Student: The target is a phasin family protein from Desulfobacterales: MENQKLIKQAVDFQRNAFNNAFQAVVLFQDQAERATKTILDQANLVPEEGKNLIGTWTENYKKGLNQYKEAVDAGFNRIEEFLGAAH

The starting binder is: MSKPISFKELLKMILEILSKADPDSFIDVIDEVFSELESYFKSLGKEDVVEELKDIEEVLKEILEDEEVNNEALSFVVATSKAMAKELLDALES

The two are predicted to dock like this:
Amino acid sequence: MENQKLIKQAVDFQRNAFNNAFQAVVLFQDQAERATKTILDQANLVPEEGKNLIGTWTENYKKGLNQYKEAVDAGFNRIEEFLGAAH
Amino acid sequence: MSKPISFKELLKMILEILSKADPDSFIDVIDEVFSELESYFKSLGKEDVVEELKDIEEVLKEILEDEEVNNEALSFVVATSKAMAKELLDALES
């Protein structure tokens, strides 16, 4: 079944591409947080309430990012179940 | 050489730059943002902050320039950066 092998290879390629892209997003966010912290550590200029707000927003963003990855992984798992069940 | 802006005005300018980003120009946006940040802290004699920001920018650009970063990843990063910038701008102006 040469077409089925090509379809599985395409799905595997896309899953790996997503995982690599998601890792890049995480690394980008880590550096953005590092920059924010460096700036805020200089900041007698930002009230403590503002620092807490930015921190809370950052944690909620990271939680949403992980939930997005989990949803995409679940989608790939369903595709691979269908491919295995069909043949 | 002018440094009349406050930190709040600097932050507002940076967030406005980010709020207008798009995938085709995002690396240029990062250059612009970090150039403004570095110039501000350099004018205050904060060379340790400037060096840290240069290191961070270098890593960010390497991440964005990686050929394995696909358009979906780049679009996601740009969209979330714009959304965060717009929310922080709204909070800063209220």

Every structure and every effect on binding here is a computer prediction, not a measurement.

In the first trial, does Phe26Ser + Glu52Asp make the binder less sticky?

Tutor: Yes, it is predicted to be less sticky, so the starting design remains our template. Binder Phe26 rests against target Phe28, a contact the small serine gives up. Binder Glu52 forms a salt bridge with target Arg34, whereas the shorter aspartate only grazes target Thr38. The binder also shifts position, and neither mutation can be blamed alone.

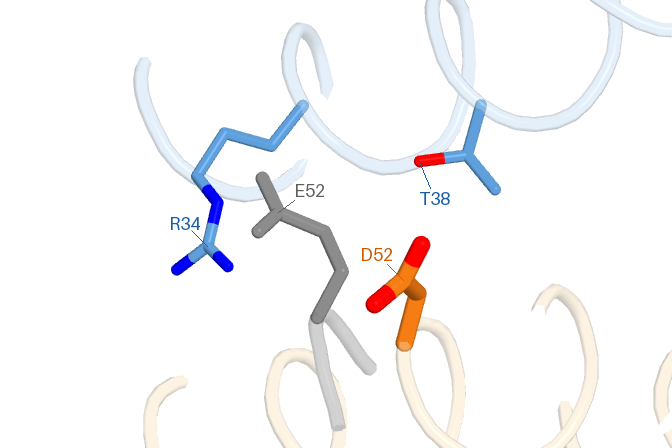
Glu52Asp near target Arg34 and Thr38, with the old side chain gray, the new one orange and target residues blue. The close-ups each come from a single predicted structure, whose polar contacts are dashed; a bond that most other predictions lack is treated as absent in the text.

Student: Tell me whether Glu52Gln + Leu60Phe + Ile63Asn affects binding.

Tutor: It seems to: predicted binding weakens, and the template stays. Neutral Gln52 loses the salt bridge, while Phe60 keeps the leucine's contacts and adds target Ala32. Binder Ile63 lies against target Ala24, Leu27 and Phe28, but asparagine only brushes Leu27 and Gln31. A polar group plausibly suits that greasy patch poorly.

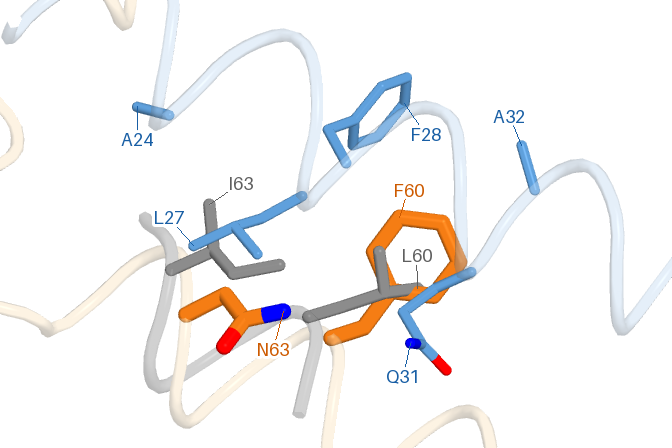
Leu60Phe + Ile63Asn with target Ala24, Leu27, Phe28, Gln31 and Ala32.

Student: Does Tyr40His + Phe76Tyr + Glu87Asn reduce affinity?

Tutor: No, computed affinity seems steady, so none is kept. Binder position 40 has no lasting target contact either way. Tyr76 meets target Val25 and Leu65 as the phenylalanine does, and Asn87, like the glutamate, leans on target Trp57.

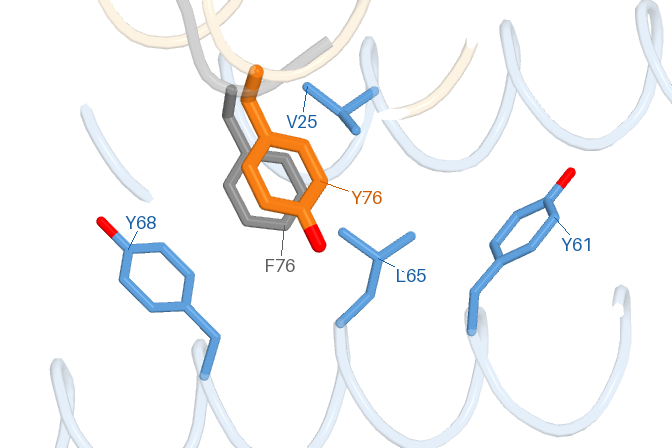
Phe76Tyr with target Val25, Tyr61, Leu65 and Tyr68.

Student: If we swap in Lys46Tyr + Ile56Trp + Ile63Phe, does the binder hold on any differently?

Tutor: Yes, its predicted hold is far weaker, and the variant is dropped. In the template, Lys46 just skims target Gln42, but Ile56 fits against target Gln31, Arg34 and Ala35, and Ile63 covers the greasy patch. Large rings may crowd those positions, though the variant has no reliable placement to check.

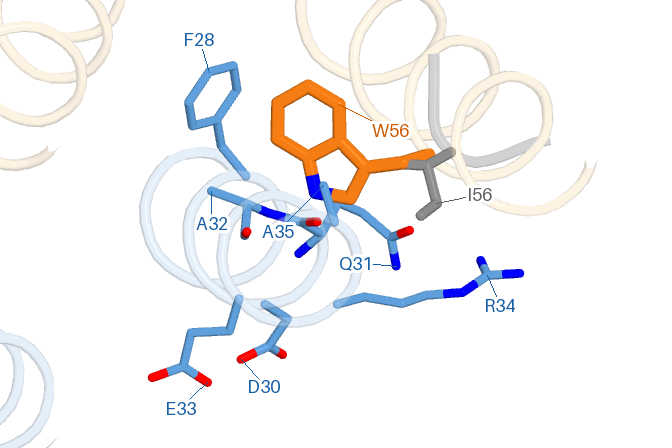
Ile56Trp overlaid on the template's pose, near target Gln31, Arg34 and Ala35.

Student: With Glu72Thr + Ser81Trp, does the binder become less sticky?

Tutor: No, it is modelled as about equally sticky, and the template stands. Thr72 makes a faint new contact with target Tyr68. Binder Ser81 hardly reaches target Phe28, whereas tryptophan settles against target Ala32 and Trp57. The contacts don't explain why this brings no gain.

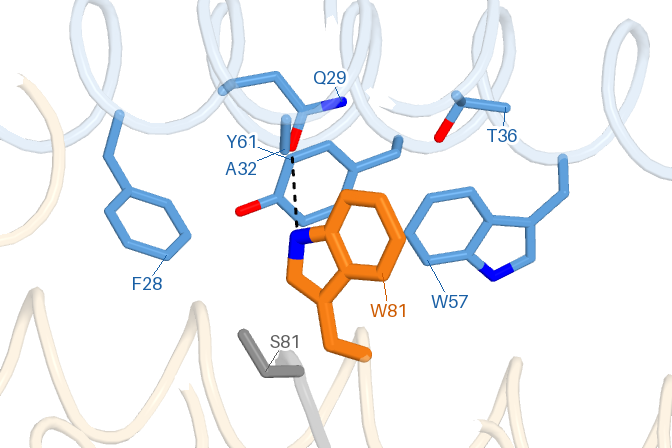
Ser81Trp with target Phe28, Ala32, Trp57 and Tyr61.

Student: Does Phe7Leu + Leu60Met + Phe76Thr affect binding?

Tutor: It seems to: predicted binding improves, and this becomes the template. Leu7 keeps target Ile39 but loses Leu45, and Thr76 keeps target Val25 but loses Leu65. Met60 adds target Ala32 to the existing contacts with Phe28 and Gln31. Phe60 reaches Ala32 too, so that contact alone guarantees nothing. Methionine's flexibility may help, but the credit is shared.

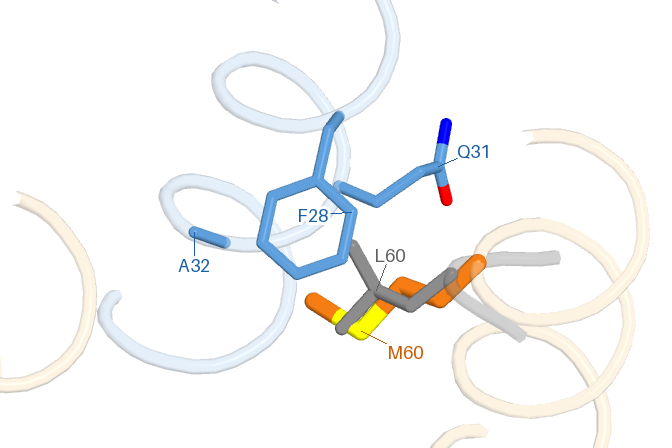
Leu60Met with target Phe28, Gln31 and Ala32.

Student: Does Met84Arg + Glu87Leu lower affinity?

Tutor: No, computed affinity rises, and both join the template. Arg84 retains methionine's packing against target Ala32 and Trp57, gives up target Glu33, and hydrogen-bonds to target Gln29. Binder Glu87 touches only Trp57, while leucine also reaches target Leu53 and Ile54. That hydrophobic surface probably suits leucine better than glutamate or the earlier asparagine.

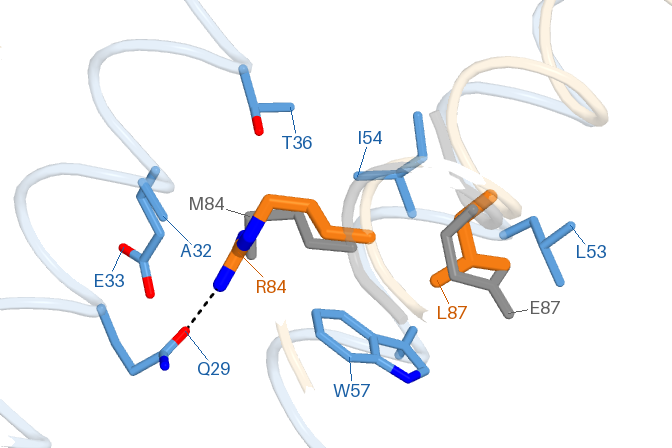
Met84Arg + Glu87Leu with target Gln29, Ala32, Leu53, Ile54 and Trp57.

Student: If we swap in Leu37Glu + Leu88Phe, does the hold change?

Tutor: Yes, the predicted hold weakens greatly, so both leucines stay. Binder Leu37 sits against target Ile39, and binder Leu88 against target Thr36 and Leu40. A buried charge or an oversized ring could disrupt that packing, but the variant's position is too uncertain to tell.

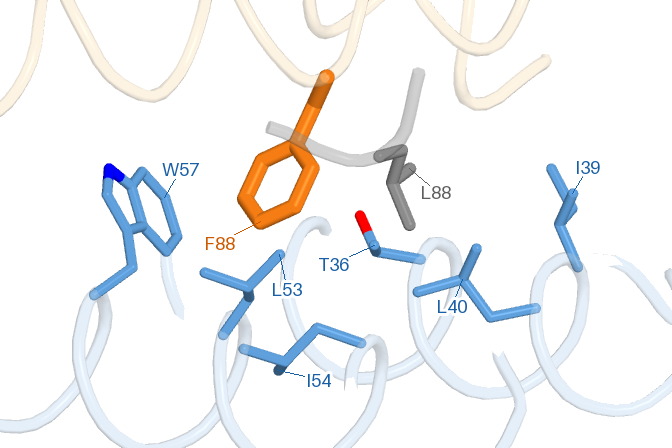
Leu88Phe near target Thr36, Ile39, Leu40 and Ile54.

Student: Is the binder less sticky with Glu52Arg + Leu64Ala?

Tutor: No, predicted stickiness is much the same, and neither is adopted. Arg52 trades the salt bridge with target Arg34 for packing on target Thr38, and Ala64 loses the leucine's contact with target Phe28. So the bridge appears dispensable here, and its loss may not explain the earlier setbacks.

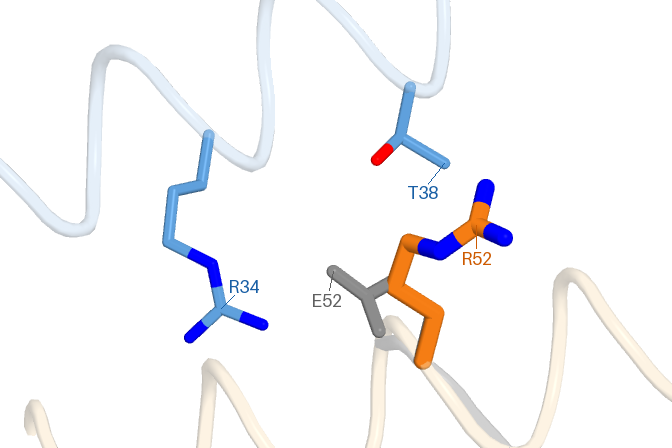
Glu52Arg with target Arg34 and Thr38.

Student: Tell me whether Val77Ile + Thr80Ala affects binding.

Tutor: It seems to: modelled binding strengthens, and the pair enters the template. Ile77 meets target Val25 and Phe28 as valine does, perhaps filling the space better with its extra carbon. Ala80 stays against target Tyr61 but loses threonine's hydrogen bond to target Gln29. Nonpolar fit may matter more than that bond, though the mutations aren't tested separately.

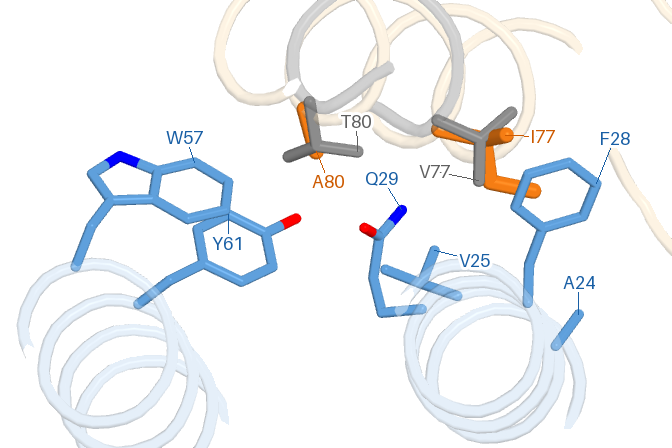
Val77Ile + Thr80Ala with target Val25, Phe28, Gln29 and Tyr61.

Student: Does Asp55Asn + Ile56Lys reduce affinity?

Tutor: Yes, computed affinity falls sharply, with no dependable bound structure, and both are discarded. Binder Asp55 only grazes target Arg34, while Ile56 nestles against target Gln31, Arg34 and Ala35. Lysine would put a positive charge into that packing beside the arginine, just as a nearby negative charge disappears, which is plausibly costly.

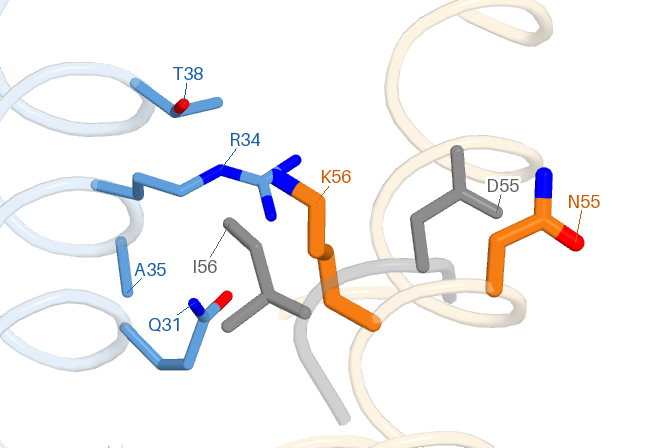
Asp55Asn + Ile56Lys overlaid on the template's pose, with target Gln31, Arg34, Ala35 and Thr38.

Student: With Ile56Val + Glu68Asn + Val69Leu, does the binder hold on differently?

Tutor: Not really; the predicted hold is similar, and the template stays. Val56 loses target Ala35 but keeps Gln31 and Arg34, suggesting that a compact hydrophobe works here. Asn68 gives up glutamate's hydrogen bond and packing with target Asn20. Leu69, like valine, hardly touches target Ala24.

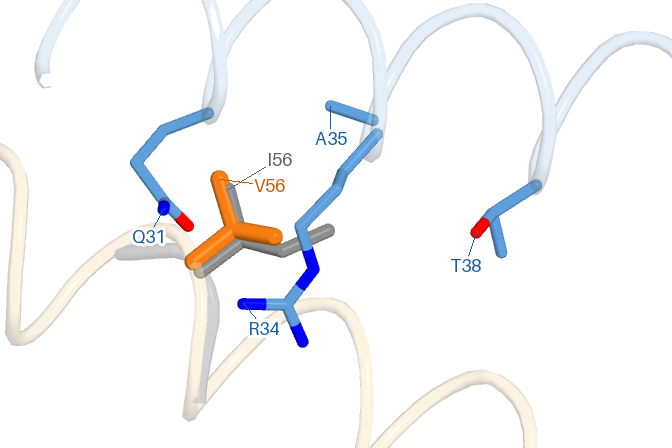
Ile56Val with target Gln31, Arg34, Ala35 and Thr38.

Student: Does Pro4Lys + Val69Leu make it less sticky?

Tutor: No, it is expected to be about as sticky, so neither is retained. Binder position 4 lies in a loop with no steady target contact before or after. Position 69, also in a loop, still only skims target Ala24 despite the larger side chain.

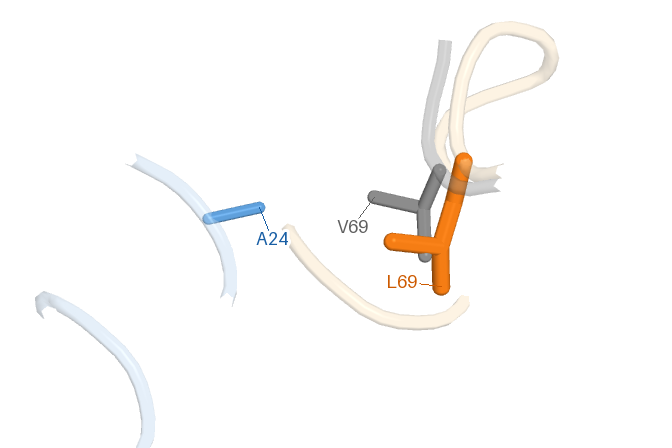
Val69Leu beside target Ala24.

Student: Does Pro4Lys + Asp22Asn affect binding?

Tutor: It doesn't appear to in the prediction, and the template is unchanged. Neither binder loop position engages the target, with old or new side chains, which probably explains why changing their charge matters so little.

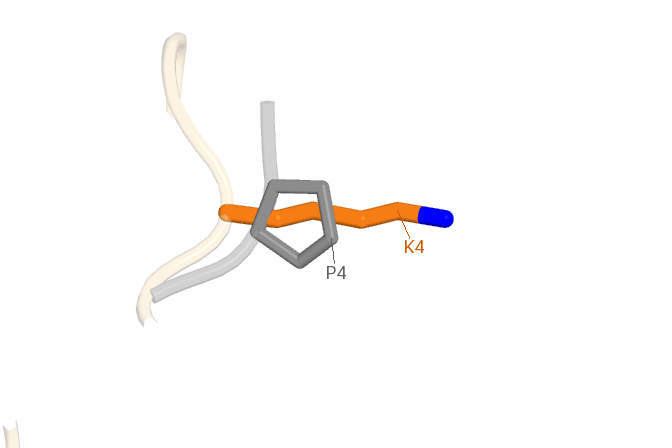
Pro4Lys, with no target residue close enough to draw.

Student: Does Pro4Lys + Ile27Lys + Val59Lys cost affinity?

Tutor: No, predicted affinity is steady, and none carries forward. Binder positions 4 and 27 remain out of contact. Lys59 keeps valine's packing on target Gln31 but brings a positive charge near target Arg34. Binder Asp55 now forms a salt bridge with that arginine, perhaps offsetting the repulsion.

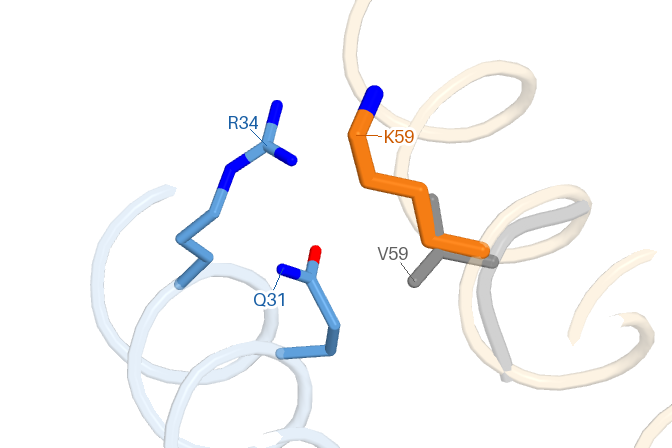
Val59Lys with target Gln31 and Arg34.

Student: If we swap in Pro4Lys + Glu68Asn, is the hold any different?

Tutor: Not really; the modelled hold is as before, so we keep the template. Lys4 makes no contact. Asn68 touches target Asn20 this time, but again lacks the hydrogen bond, which therefore looks optional. Binder Glu72 gains one to target Tyr68.

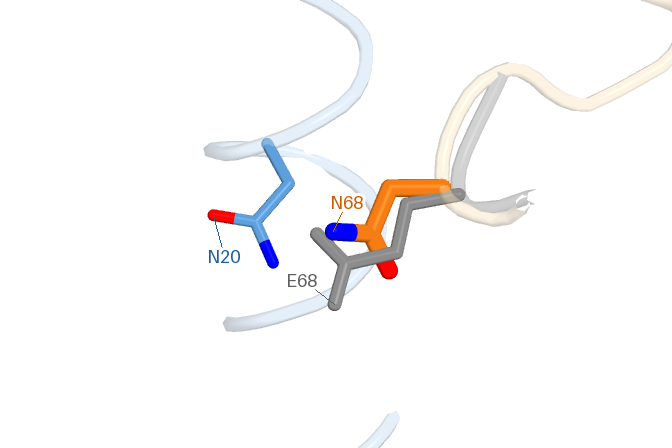
Glu68Asn beside target Asn20.

Student: Is the binder less sticky with Pro4Lys + Leu18Ile?

Tutor: No, stickiness is predicted to stay level, and the pair is set aside. Binder position 18, in the first helix, exchanges one hydrophobe for a similar one, and like position 4 it has no lasting target contact either way.

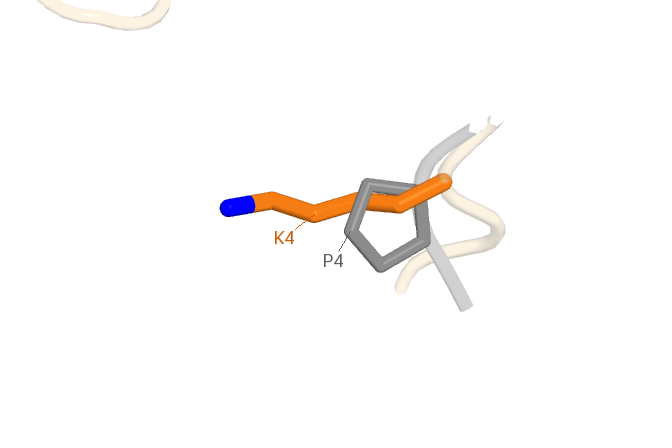
Pro4Lys, shown without target residues because none is near.

Student: Tell me whether Pro4Lys + Val59Lys affects binding.

Tutor: Computed binding appears unaffected, and the template stands. Without Ile27Lys the picture repeats: Lys59 takes over valine's contact with target Gln31, and binder Asp55 pairs with target Arg34. A lysine seems tolerable here, perhaps because its charged tip can reach water.

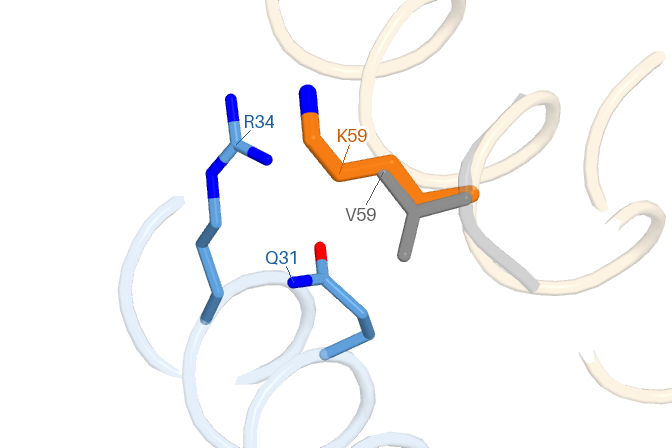
Val59Lys near target Gln31 and Arg34.

Student: Does Val59Lys + Val69Leu reduce affinity?

Tutor: No, expected affinity barely moves, so neither is kept. Lys59 again rests on target Gln31 near Arg34, which pairs with binder Asp55, and Leu69 brushes target Ala24 as valine does. Binder Glu68 loses its hydrogen bond to target Asn20 without evident cost.

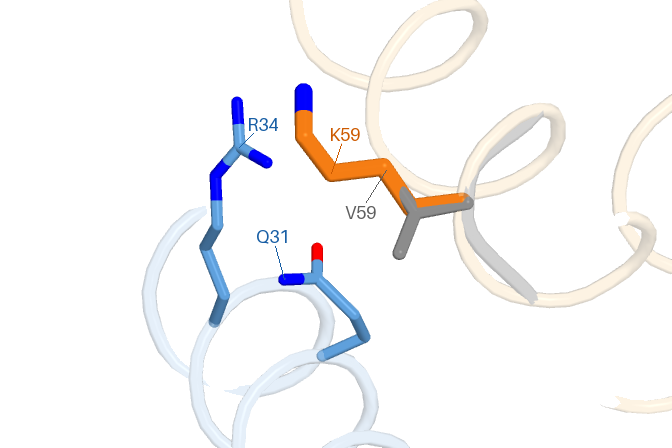
Val59Lys alongside target Gln31 and Arg34.

Student: Which design is best overall, and what does this target want?

Tutor: The best carries Phe7Leu + Leu60Met + Phe76Thr + Val77Ile + Thr80Ala + Met84Arg + Glu87Leu. It has a confidently modelled interface and is predicted to bind far better than the starting design.

Its sequence is: MSKPISLKELLKMILEILSKADPDSFIDVIDEVFSELESYFKSLGKEDVVEELKDIEEVMKEILEDEEVNNEALSTIVAASKARAKLLLDALES

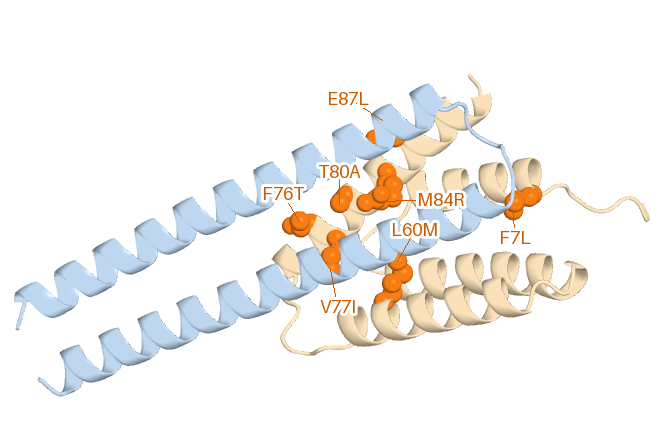
The whole final complex, with the target pale blue, the binder pale orange and side chains that differ from the start as orange spheres.

Tutor: The predictions favor well-fitted hydrophobic side chains along the target's helices, although mutations come in groups, so individual roles are inferred. Binder Phe26, Met60, Ile63 and Ile77 gather around target Phe28. Binder position 56 suits isoleucine or valine, against target Gln31 and Arg34. Binder Leu37 covers target Ile39, and binder Leu88 meets target Thr36 and Ile54.

Around target Trp57, the predictions favor leucine at binder position 87 together with a long arginine at 84. Small residues serve at binder positions 76 and 80, facing target Val25 and Tyr61. The polar links from binder Glu52 and Glu68 look optional, and binder positions 4, 59 and 69 accept the changes tried without benefit.

The predictions argue against charges at binder positions 37 and 56, bulky rings at 56, 63 and 88, and small polar residues at 26 and 63, where nonpolar side chains pack against the target.